The target is ferrous iron transport protein A from Flavobacteriales.

Target sequence: MTTLLDLEIEKKAIILEVLPSPLSAKMAEMGIIEGEELSLTFKAPFGDPIAIEMNGSLLSLRKNEASLVKIQLI

Starting antibody Fv, numbered sequentially along each chain: VH: QVQLQESGPGLVKPSETLSLTCTVSGGSISDYTHTWIRQPPGKGLEWIGYINYSGSTNYNPSLKSRVTISVDTSKSQFSLKLSSVTAADTAVYYCATKDSGHITIVGFEIVWGHGTTVTVSS VL: DIQMTQSPSSVSASVGDRVTITCRASQGIYKNLAWYQQKPGKAPKLLIYAASILQSGVPSRFSGSGSGTDFTLTISSLQPEDFATYYCQQSYSDPHTFGQGTKVEIK

Here is the predicted structure of the unmutated complex.
Amino acid sequence: MTTLLDLEIEKKAIILEVLPSPLSAKMAEMGIIEGEELSLTFKAPFGDPIAIEMNGSLLSLRKNEASLVKIQLI
Amino acid sequence: QVQLQESGPGLVKPSETLSLTCTVSGGSISDYTHTWIRQPPGKGLEWIGYINYSGSTNYNPSLKSRVTISVDTSKSQFSLKLSSVTAADTAVYYCATKDSGHITIVGFEIVWGHGTTVTVSS
Amino acid sequence: DIQMTQSPSSVSASVGDRVTITCRASQGIYKNLAWYQQKPGKAPKLLIYAASILQSGVPSRFSGSGSGTDFTLTISSLQPEDFATYYCQQSYSDPHTFGQGTKVEIK
């Protein structure tokens, strides 16, 4: 199963599922929910966290947080 | 506010192990990525490696066989060990910690130590 | 390893000058490029990340541009506190290599 951690720079994806975790409410609050489109834009200095673009906003996620987001490439 | 302090011997003999510690205050050490960078006299910066919030390490391939970075959460410290040193390892060593929030609008804070000079000499 | 090459190695400039420093990656890194300022005896300071995003607290006279392999740091009007050595660094792949530095000196 492909997660956001597997997404390549500048590729787009649709969120299939956000796996249950203590972070689920925060994910939803920031708009990281099933059906939303995102793209991977850059990695922070030293490579972690990563930055995604959603609806014109840049969001940072740690690599272990990105692994909770199941995606489909588009 | 997070603050970093390097400590360790300033002089190390060739073939021995360089050992440095970075003490982190004003924050939880387990929430950050902890990096070592060095700068030989009169030269540019070289990335040594990091240990992240999950304990995963990444090392510069040119140093990987000699480098260990580790964390002691009970002492709020992370450390660098570099084995089998030569004169080429003489440098100012910096520790740095990157704080970024969980699942948030992009923004990165990097806090640096003051740097400590390590000389490798007989 | 991705090699980062800066030009020029040094710049001699006066207060008020526009200073441009370039950085070239040996392969494409998209926008995964940071700029640092370092003064003698001090740790580096992050100025810009993601090629063009200004770090909080950094004066607006600093700007960055570029993508792929070619990147530029610009200081629109050099100030006395800007005399320093500047480094680029890529964060696209391990190891996160630095450029060799560009020293900006008083003319």
């Amino acid at each position: 199963m492909t997660t956001l951690l597997d997404l390549e720079i500048e590729k787009k994806a649709i969120i299939l599922e956000v796996l249950p975790s203590p972070l689920s409410a925060k994910m939803a609050e920031m708009g990281i929910i099933e059906g939303e489109e995102l793209s991977l834009t850059f990695k922070a200095p030293f490579g972690d966290p990563i930055a995604i673009e959603m609806n014109g906003s840049l969001l940072s996620l740690r690599k272990n947080e990105a692994s909770l987001v199941k995606i489909q490439l588009i | 506010q997070v603050q970093l302090q390097e400590s360790g011997p300033g002089l190390v003999k060739p073939s021995e192990t360089l050992s440095l510690t970075c003490t982190v205050s004003g924050g939880s050490i387990s929430d950050y990525t902890h990096t070592w960078i060095r700068q030989p006299p009169g030269k540019g910066l070289e990335w040594i490696g990091y240990i992240n919030y999950s304990g995963s390490t990444n090392y510069n391939p040119s140093l990987k066989s000699r480098v260990t970075i580790s964390v002691d959460t009970s002492k709020s410290q992370f450390s660098l060990k570099l084995s089998s040193v030569t004169a080429a390892d003489t440098a100012v060593y910096y520790c740095a910690t990157k704080d970024s929030g969980h699942i948030t609008i992009v923004g990165f804070e990097i806090v640096w130590g003051h740097g400590t000079t390590v000389t490798v000499s007989s | 390893d991705i090699q980062m090459t800066q030009s020029p190695s040094s710049v001699s400039a006066s207060v008020g000058d526009r200073v441009t420093i370039t950085c070239r990656a040996s392969q494409g890194i998209y926008k995964n490029l940071a700029w640092y300022q370092q003064k003698p005896g001090k740790a580096p300071k992050l100025l810009i990340y993601a090629a063009s995003i200004l770090q909080s607290g950094v004066p607006s006279r600093f700007s960055g541009s570029g993508s792929g392999t070619d990147f530029t740091l610009t200081i629109s009007s050099l100030q006395p506190e800007d005399f320093a050595t500047y480094y680029c660094q890529q964060s696209y792949s391990d190891p996160h290599t630095f450029g060799q530095g560009t020293k900006v000196e008083i003319k």

All structures and binding effects here are computed predictions, not experimental measurements.

Trial 1. Light-chain framework Tyr49 rests against target Phe42 and Pro45. How does the replacement Tyr49Phe compare with the starting design, our first reference?

Result: It probably matches the reference, which stays. Phenylalanine keeps the same partners, suggesting that the ring matters more than the hydroxyl on this nonpolar surface.

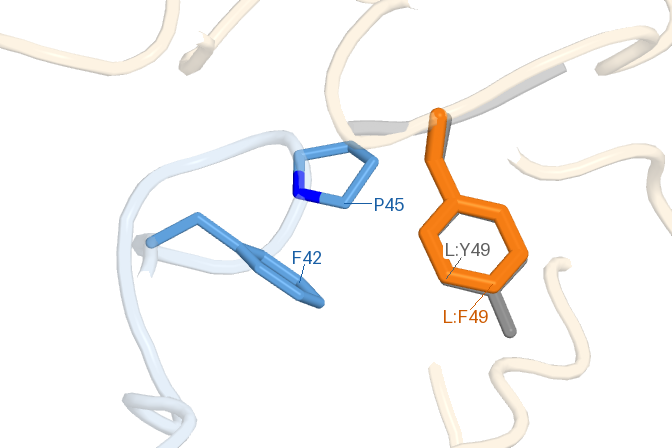
Light-chain Tyr49Phe beside target Phe42 and Pro45, with the old side chain gray, the new one orange and target residues blue. Only one of the repeated predictions is pictured each time, with dashes for its possible hydrogen bonds; the discussion ignores those that don't recur across predictions.

Trial 2. Heavy-chain Lys98 (CDR-H3) hydrogen-bonds to the target's Asp48 backbone. In CDR-L3, light-chain Gln89 touches target Phe46, while Tyr92 meets target Ile9 and bonds backbone to target Lys43. Would heavy-chain Lys98Tyr with light-chain Gln89Val and Tyr92Ser hurt the binder's grip?

Result: Yes, predicted binding is far weaker. No reliable bound arrangement emerges, so contacts cannot show which replacement is responsible.

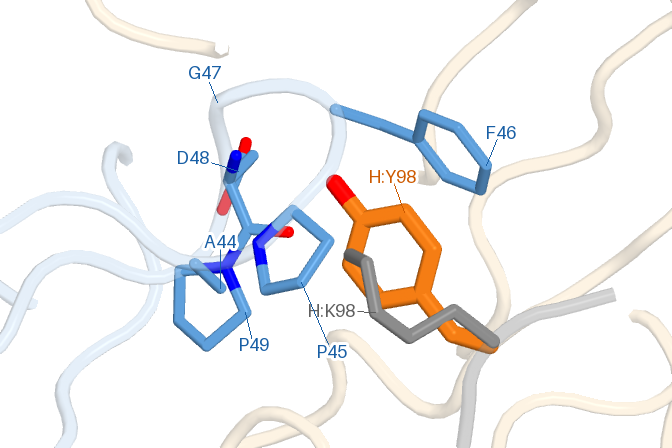
Heavy-chain Lys98Tyr, laid onto the earlier design's pose, with target residues Ala44 to Pro49.

Trial 3. Heavy-chain Tyr53 (CDR-H2) touches target Asp48, Arg62 and Asn64, with hydrogen bonds to Asp48 and the Lys63 backbone. Heavy-chain Lys98 still bonds to the target's Asp48 backbone. Do Tyr53Gln and Lys98Gln make a weaker binder?

Result: Stronger, in fact, by prediction, and this becomes the reference. Gln53 retains only target Arg62, but Gln98 lies against target Phe46 and bonds to the backbones of both Phe46 and Asp48. Neighboring contacts with Phe46 also rearrange. A neutral amide may suit this enclosed spot better than a charge, though neither replacement is tested alone.

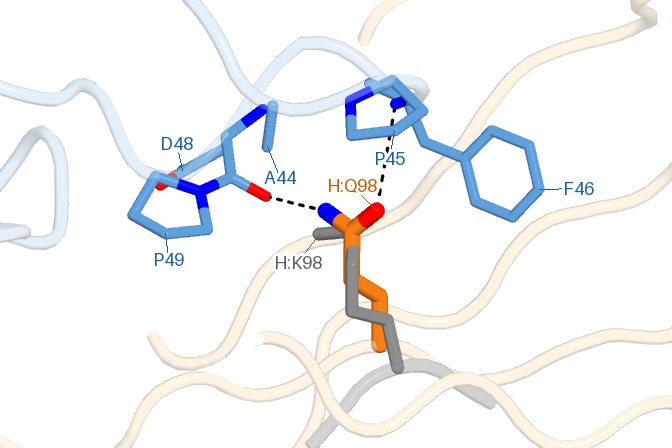
Heavy-chain Lys98Gln with target Ala44, Pro45, Phe46, Asp48 and Pro49.

Trial 4. Heavy-chain Gln98 holds the target's Phe46 and Asp48 backbones, while heavy-chain Ile103 (CDR-H3) nestles among target Leu23, Lys26, Met27, Met30, Leu61 and Glu65. What do Gln98Tyr and Ile103Tyr do to affinity?

Result: They are predicted to reduce it. Tyr98 spreads along the target loop but loses the Asp48 bond. Tyr103 gains bonds to target Ser60 and Glu65 but leaves both leucines, and heavy-chain Val106 loses its backbone bond to target Leu58. The bulky rings may push CDR-H3 out of position.

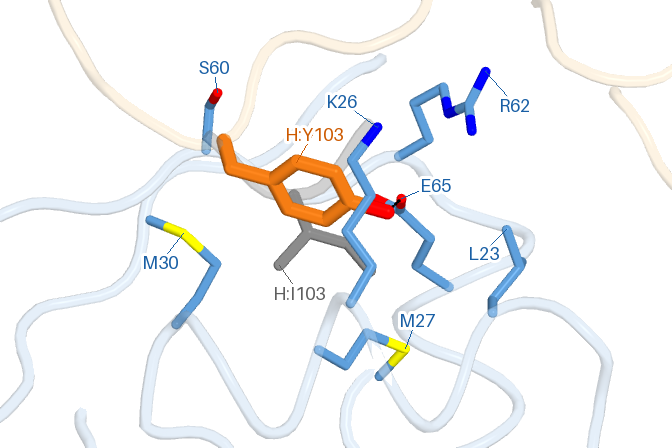
Heavy-chain Ile103Tyr among target Leu23, Lys26, Met27, Met30, Ser60, Arg62 and Glu65.

Trial 5. Heavy-chain Ile103 occupies that largely nonpolar pocket. Light-chain Asn32 (CDR-L1) touches target Phe42 and bonds to the Lys43 backbone. How does the pair Ile103Asn and Asn32Ala compare with the reference?

Result: It probably underperforms by a wide margin. Asn103 keeps only Met30 of the target pocket, plus a backbone bond to Ser60, and Ala32 merely grazes target Ile9. Heavy-chain His102 and Thr104 also lose contacts. Two anchors seem to loosen at once.

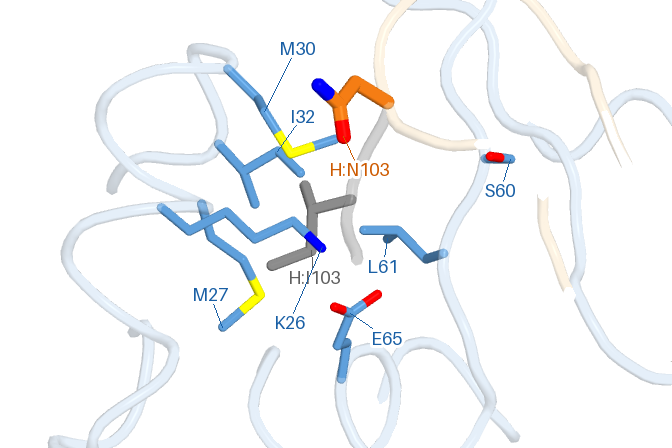
Heavy-chain Ile103Asn with nearby target residues, including Met27, Met30 and Leu61.

Trial 6. Light-chain Tyr30 (CDR-L1) covers target Ile9 and Glu10. Light-chain Ser91 (CDR-L3) touches target Pro45 and bonds to the Lys43 and Ala44 backbones. Would Tyr30Val with Ser91Thr loosen the grip?

Result: Yes, binding is expected to weaken. Val30 keeps its partners with a smaller side chain, while Thr91 loses the Ala44 bond. Lost surface or crowding by threonine's methyl could be responsible.

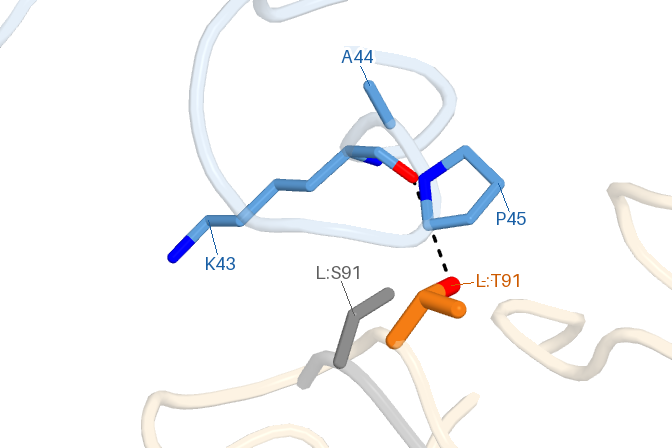
Light-chain Ser91Thr with target Lys43, Ala44 and Pro45.

Trial 7. Heavy-chain Asp99 (CDR-H3) has no lasting contact with the target. Does Asp99Glu make a weaker binder?

Result: Not weaker, just about equivalent in the prediction, so the reference stays. Glu99 keeps the charge and likewise makes no steady contact. Heavy-chain Asp31 trades a backbone bond to target Arg62 for a salt bridge, without evident benefit.

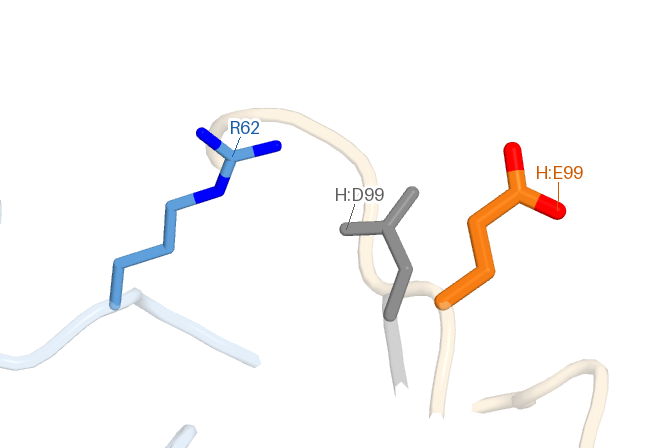
Heavy-chain Asp99Glu with target Arg62.

Trial 8. Heavy-chain Gly101 (CDR-H3) skims target Arg62 and Glu65. Light-chain Asn32 and Tyr92 both bond to target Lys43 and touch target Phe42 and Ile9, respectively. What does Gly101Ile with Asn32Lys and Tyr92Lys do to affinity?

Result: Predicted affinity drops sharply, and no dependable pose is found. The new lysines might repel target Lys43, or the loop might need glycine's flexibility, but no contacts are available to decide.

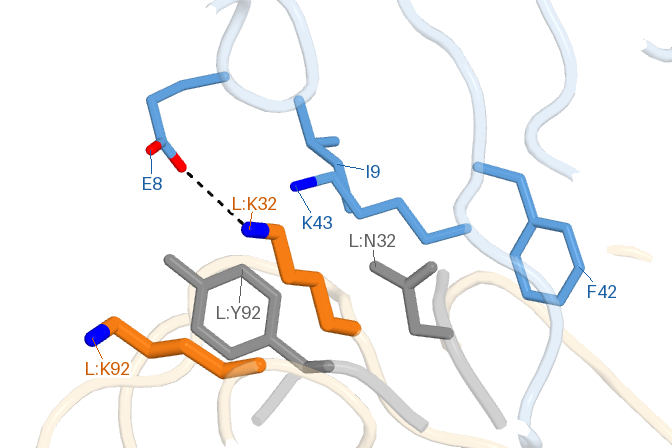
Light-chain Asn32Lys and Tyr92Lys with target Glu8, Ile9, Phe42 and Lys43.

Trial 9. Light-chain His96 (CDR-L3) sits against target Phe46. How does His96Leu compare with the reference?

Result: It probably outperforms the reference, and takes its place. Leu96 has the same partner, so the contacts alone do not explain the gain. A flexible side chain may fit around Phe46 better than histidine's rigid ring.

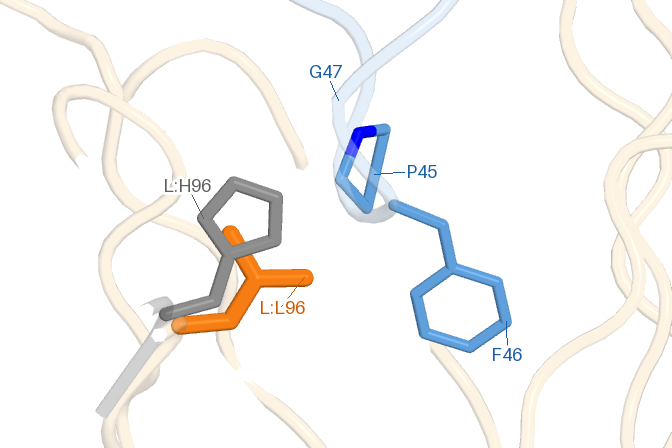
Light-chain His96Leu with target Pro45, Phe46 and Gly47.

Trial 10. Heavy-chain Val106 (CDR-H3) touches target Phe42, Leu58, Leu59 and Ser60, and pairs its backbone with Leu58. Would Val106Asn hurt the grip?

Result: Yes, modelled binding weakens. Asn106 holds no steady target contact. Valine is nonpolar and favors an extended backbone, so it plausibly suits this strand edge on both counts, whereas asparagine offers neither.

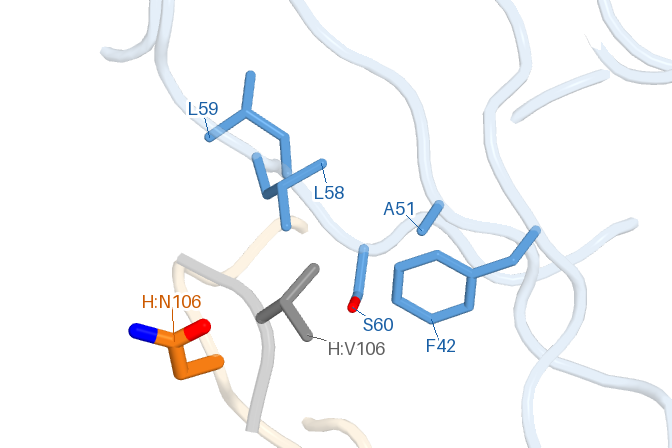
Heavy-chain Val106Asn with target Phe42, Ala51, Leu58, Leu59 and Ser60.

Trial 11. Heavy-chain Thr33 (CDR-H1) bonds to the target's Asp48 backbone. In CDR-H2, Gln53 touches target Arg62, and Asn58 has no steady partner. Do Thr33Val, Gln53Tyr and Asn58Thr make a weaker binder?

Result: No, a stronger one is predicted, and all three enter the reference. Val33 leans on target Asp48 without the bond, the restored Tyr53 spans target Asp48, Pro49 and Arg62, and Thr58 makes no steady contact. Broader packing may explain the gain. Tyrosine's return also hints that Gln98 drove trial 3, without proving it.

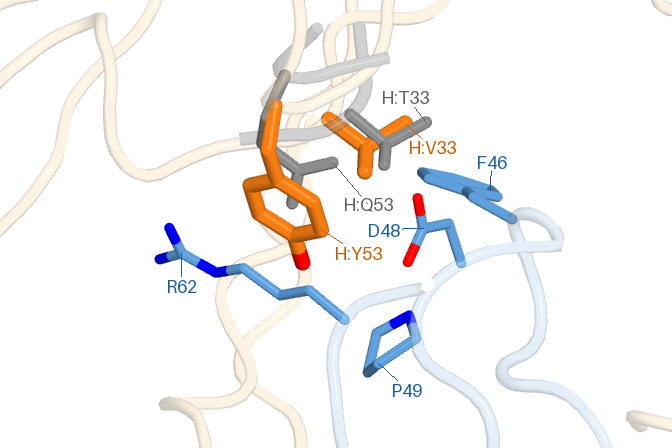
Heavy-chain Gln53Tyr and Thr33Val with target Phe46, Asp48, Pro49 and Arg62.

Trial 12. Light-chain Leu33 (CDR-L1) makes no steady target contact. What does Leu33Val do to affinity?

Result: It leaves predicted affinity about the same, and is not kept. Val33 also stays off the target, and the loop apparently tolerates the smaller side chain.

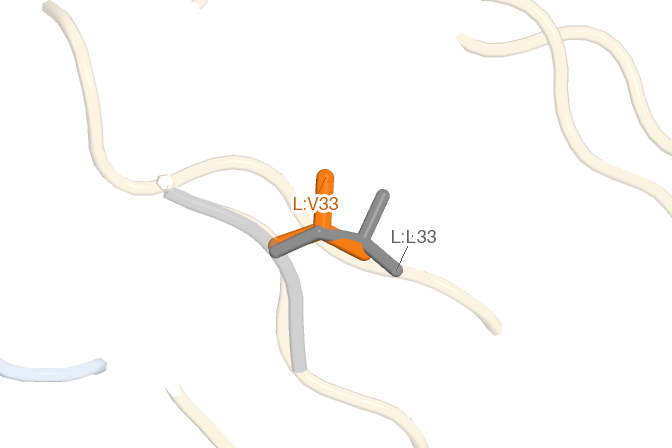
Light-chain Leu33Val, with no target residue close enough to draw.

Trial 13. Heavy-chain Ile105 (CDR-H3) touches target Leu59, while light-chain Leu33 has no target partner. How does Ile105Pro with Leu33Val compare with the reference?

Result: It probably matches the reference, which stays. Pro105 only brushes target Met30 and Leu58 to Ser60, and Val33 remains uninvolved. The side chain at heavy-chain 105 appears to contribute little.

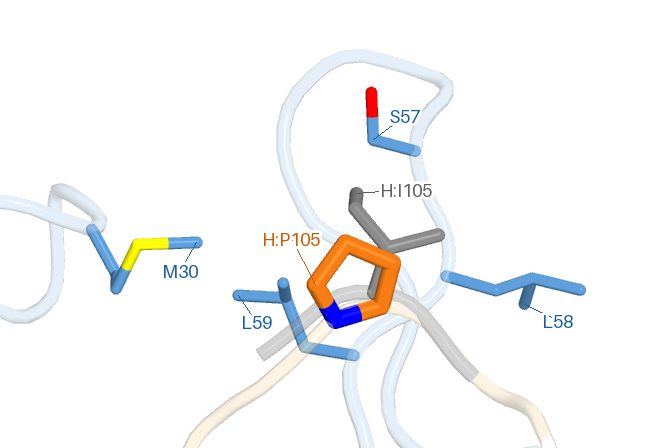
Heavy-chain Ile105Pro with target Met30, Ser57, Leu58 and Leu59.

Trial 14. Heavy-chain Phe108 (CDR-H3) fits against target Phe42, Ala44, Pro45 and Pro49. Light-chain Ser91 touches target Pro45 and bonds to the Lys43 and Ala44 backbones. Would Phe108Met with Ser91Asn hurt the grip?

Result: Yes, predicted binding is much weaker. Asn91 preserves serine's contacts, but Met108 loses Ala44 and Pro49, and heavy-chain Tyr53 and Ser100 also leave Pro49. The aromatic ring may brace this loop, though the larger residue at 91 could share the blame.

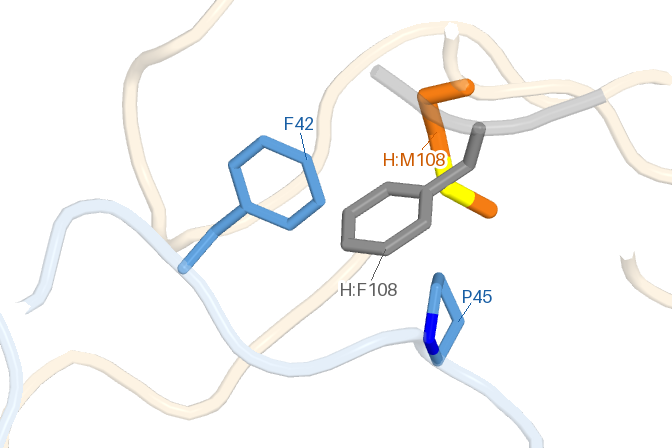
Heavy-chain Phe108Met with target Phe42 and Pro45, the old binder laid onto the new pose.

Trial 15. Heavy-chain Ile103 touches target Leu23, Lys26, Met27, Met30 and Glu65 and pairs backbones with Ser60. Light-chain Leu96 adjoins target Phe46. Do Ile103Val and Leu96Gln make a weaker binder?

Result: Not weaker, just about equivalent as modelled, and neither is kept. Val103 loses the Ser60 bond but stays in the pocket, against target Met27, Met30, Leu61 and Glu65. Gln96 keeps Phe46 and bonds to its backbone. Both may be tolerated, or their effects may cancel.

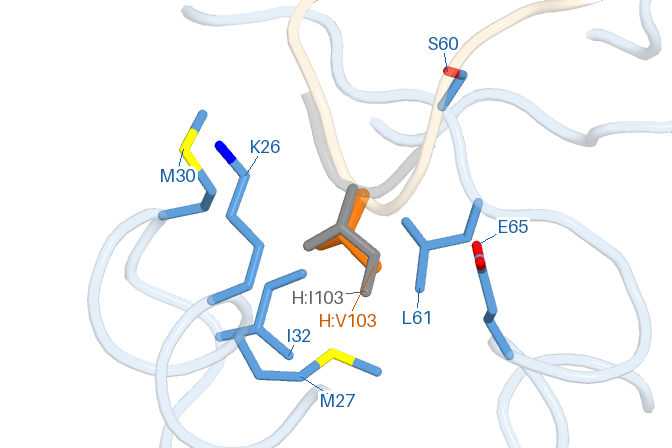
Heavy-chain Ile103Val with nearby target residues, including Met27, Met30, Leu61 and Glu65.

Trial 16. Heavy-chain Ser100 (CDR-H3) touches target Pro49, and light-chain Ser91 holds the target's Lys43 and Ala44 backbones beside Pro45. What do Ser100Ile and Ser91Gln do to affinity?

Result: They greatly reduce it in the prediction. Ile100 still meets Pro49, but heavy-chain Tyr53 no longer does, and Gln91 loses the Ala44 bond. Either larger side chain may crowd the target loop.

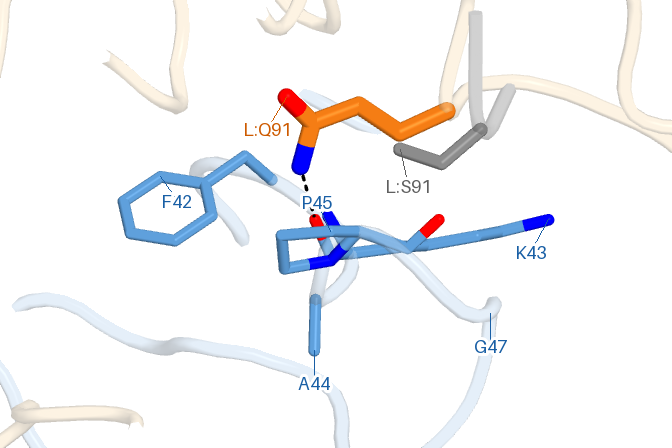
Light-chain Ser91Gln with target Phe42, Lys43, Ala44, Pro45 and Gly47.

The best design comes from trial 11 and is predicted to bind far better than the start, with a confidently modelled interface. It carries heavy-chain Thr33Val, Asn58Thr and Lys98Gln, and light-chain His96Leu.

Final sequence: VH: QVQLQESGPGLVKPSETLSLTCTVSGGSISDYVHTWIRQPPGKGLEWIGYINYSGSTTYNPSLKSRVTISVDTSKSQFSLKLSSVTAADTAVYYCATQDSGHITIVGFEIVWGHGTTVTVSS VL: DIQMTQSPSSVSASVGDRVTITCRASQGIYKNLAWYQQKPGKAPKLLIYAASILQSGVPSRFSGSGSGTDFTLTISSLQPEDFATYYCQQSYSDPLTFGQGTKVEIK

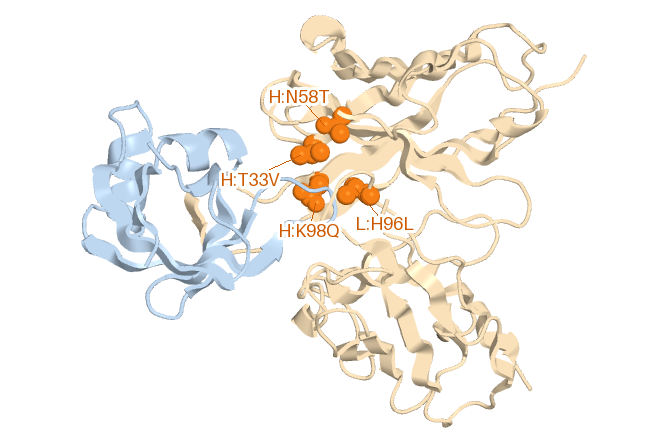
The whole final complex, target pale blue and binder pale orange, with side chains that differ from the start as orange spheres.

The predictions favor a binder that encloses the target's Phe42 to Pro49 stretch with both chains. Heavy-chain Gln98 and light-chain Asn32 and Ser91 supply neutral hydrogen bonds to its backbone. Aromatic rings at heavy-chain 53 and 108 and light-chain 49 cover its surface, and light-chain 96 meets Phe46, preferably with leucine over histidine and possibly with glutamine.

They also favor CDR-H3 running along the target's Leu58 to Ser60 strand, with valine at heavy-chain 106 and a branched nonpolar residue at 103 reaching toward target Met27 and Met30. Heavy-chain 99 and 105 and light-chain 33 tolerate the replacements tried.

The clearest thing to avoid is asparagine at heavy-chain 106. The predictions also disfavor tyrosine at heavy-chain 98 or 103, asparagine at 103, methionine at 108, larger residues at light-chain 91, and the replacements tried at light-chain 32 and 92, although each of these is seen only alongside other changes.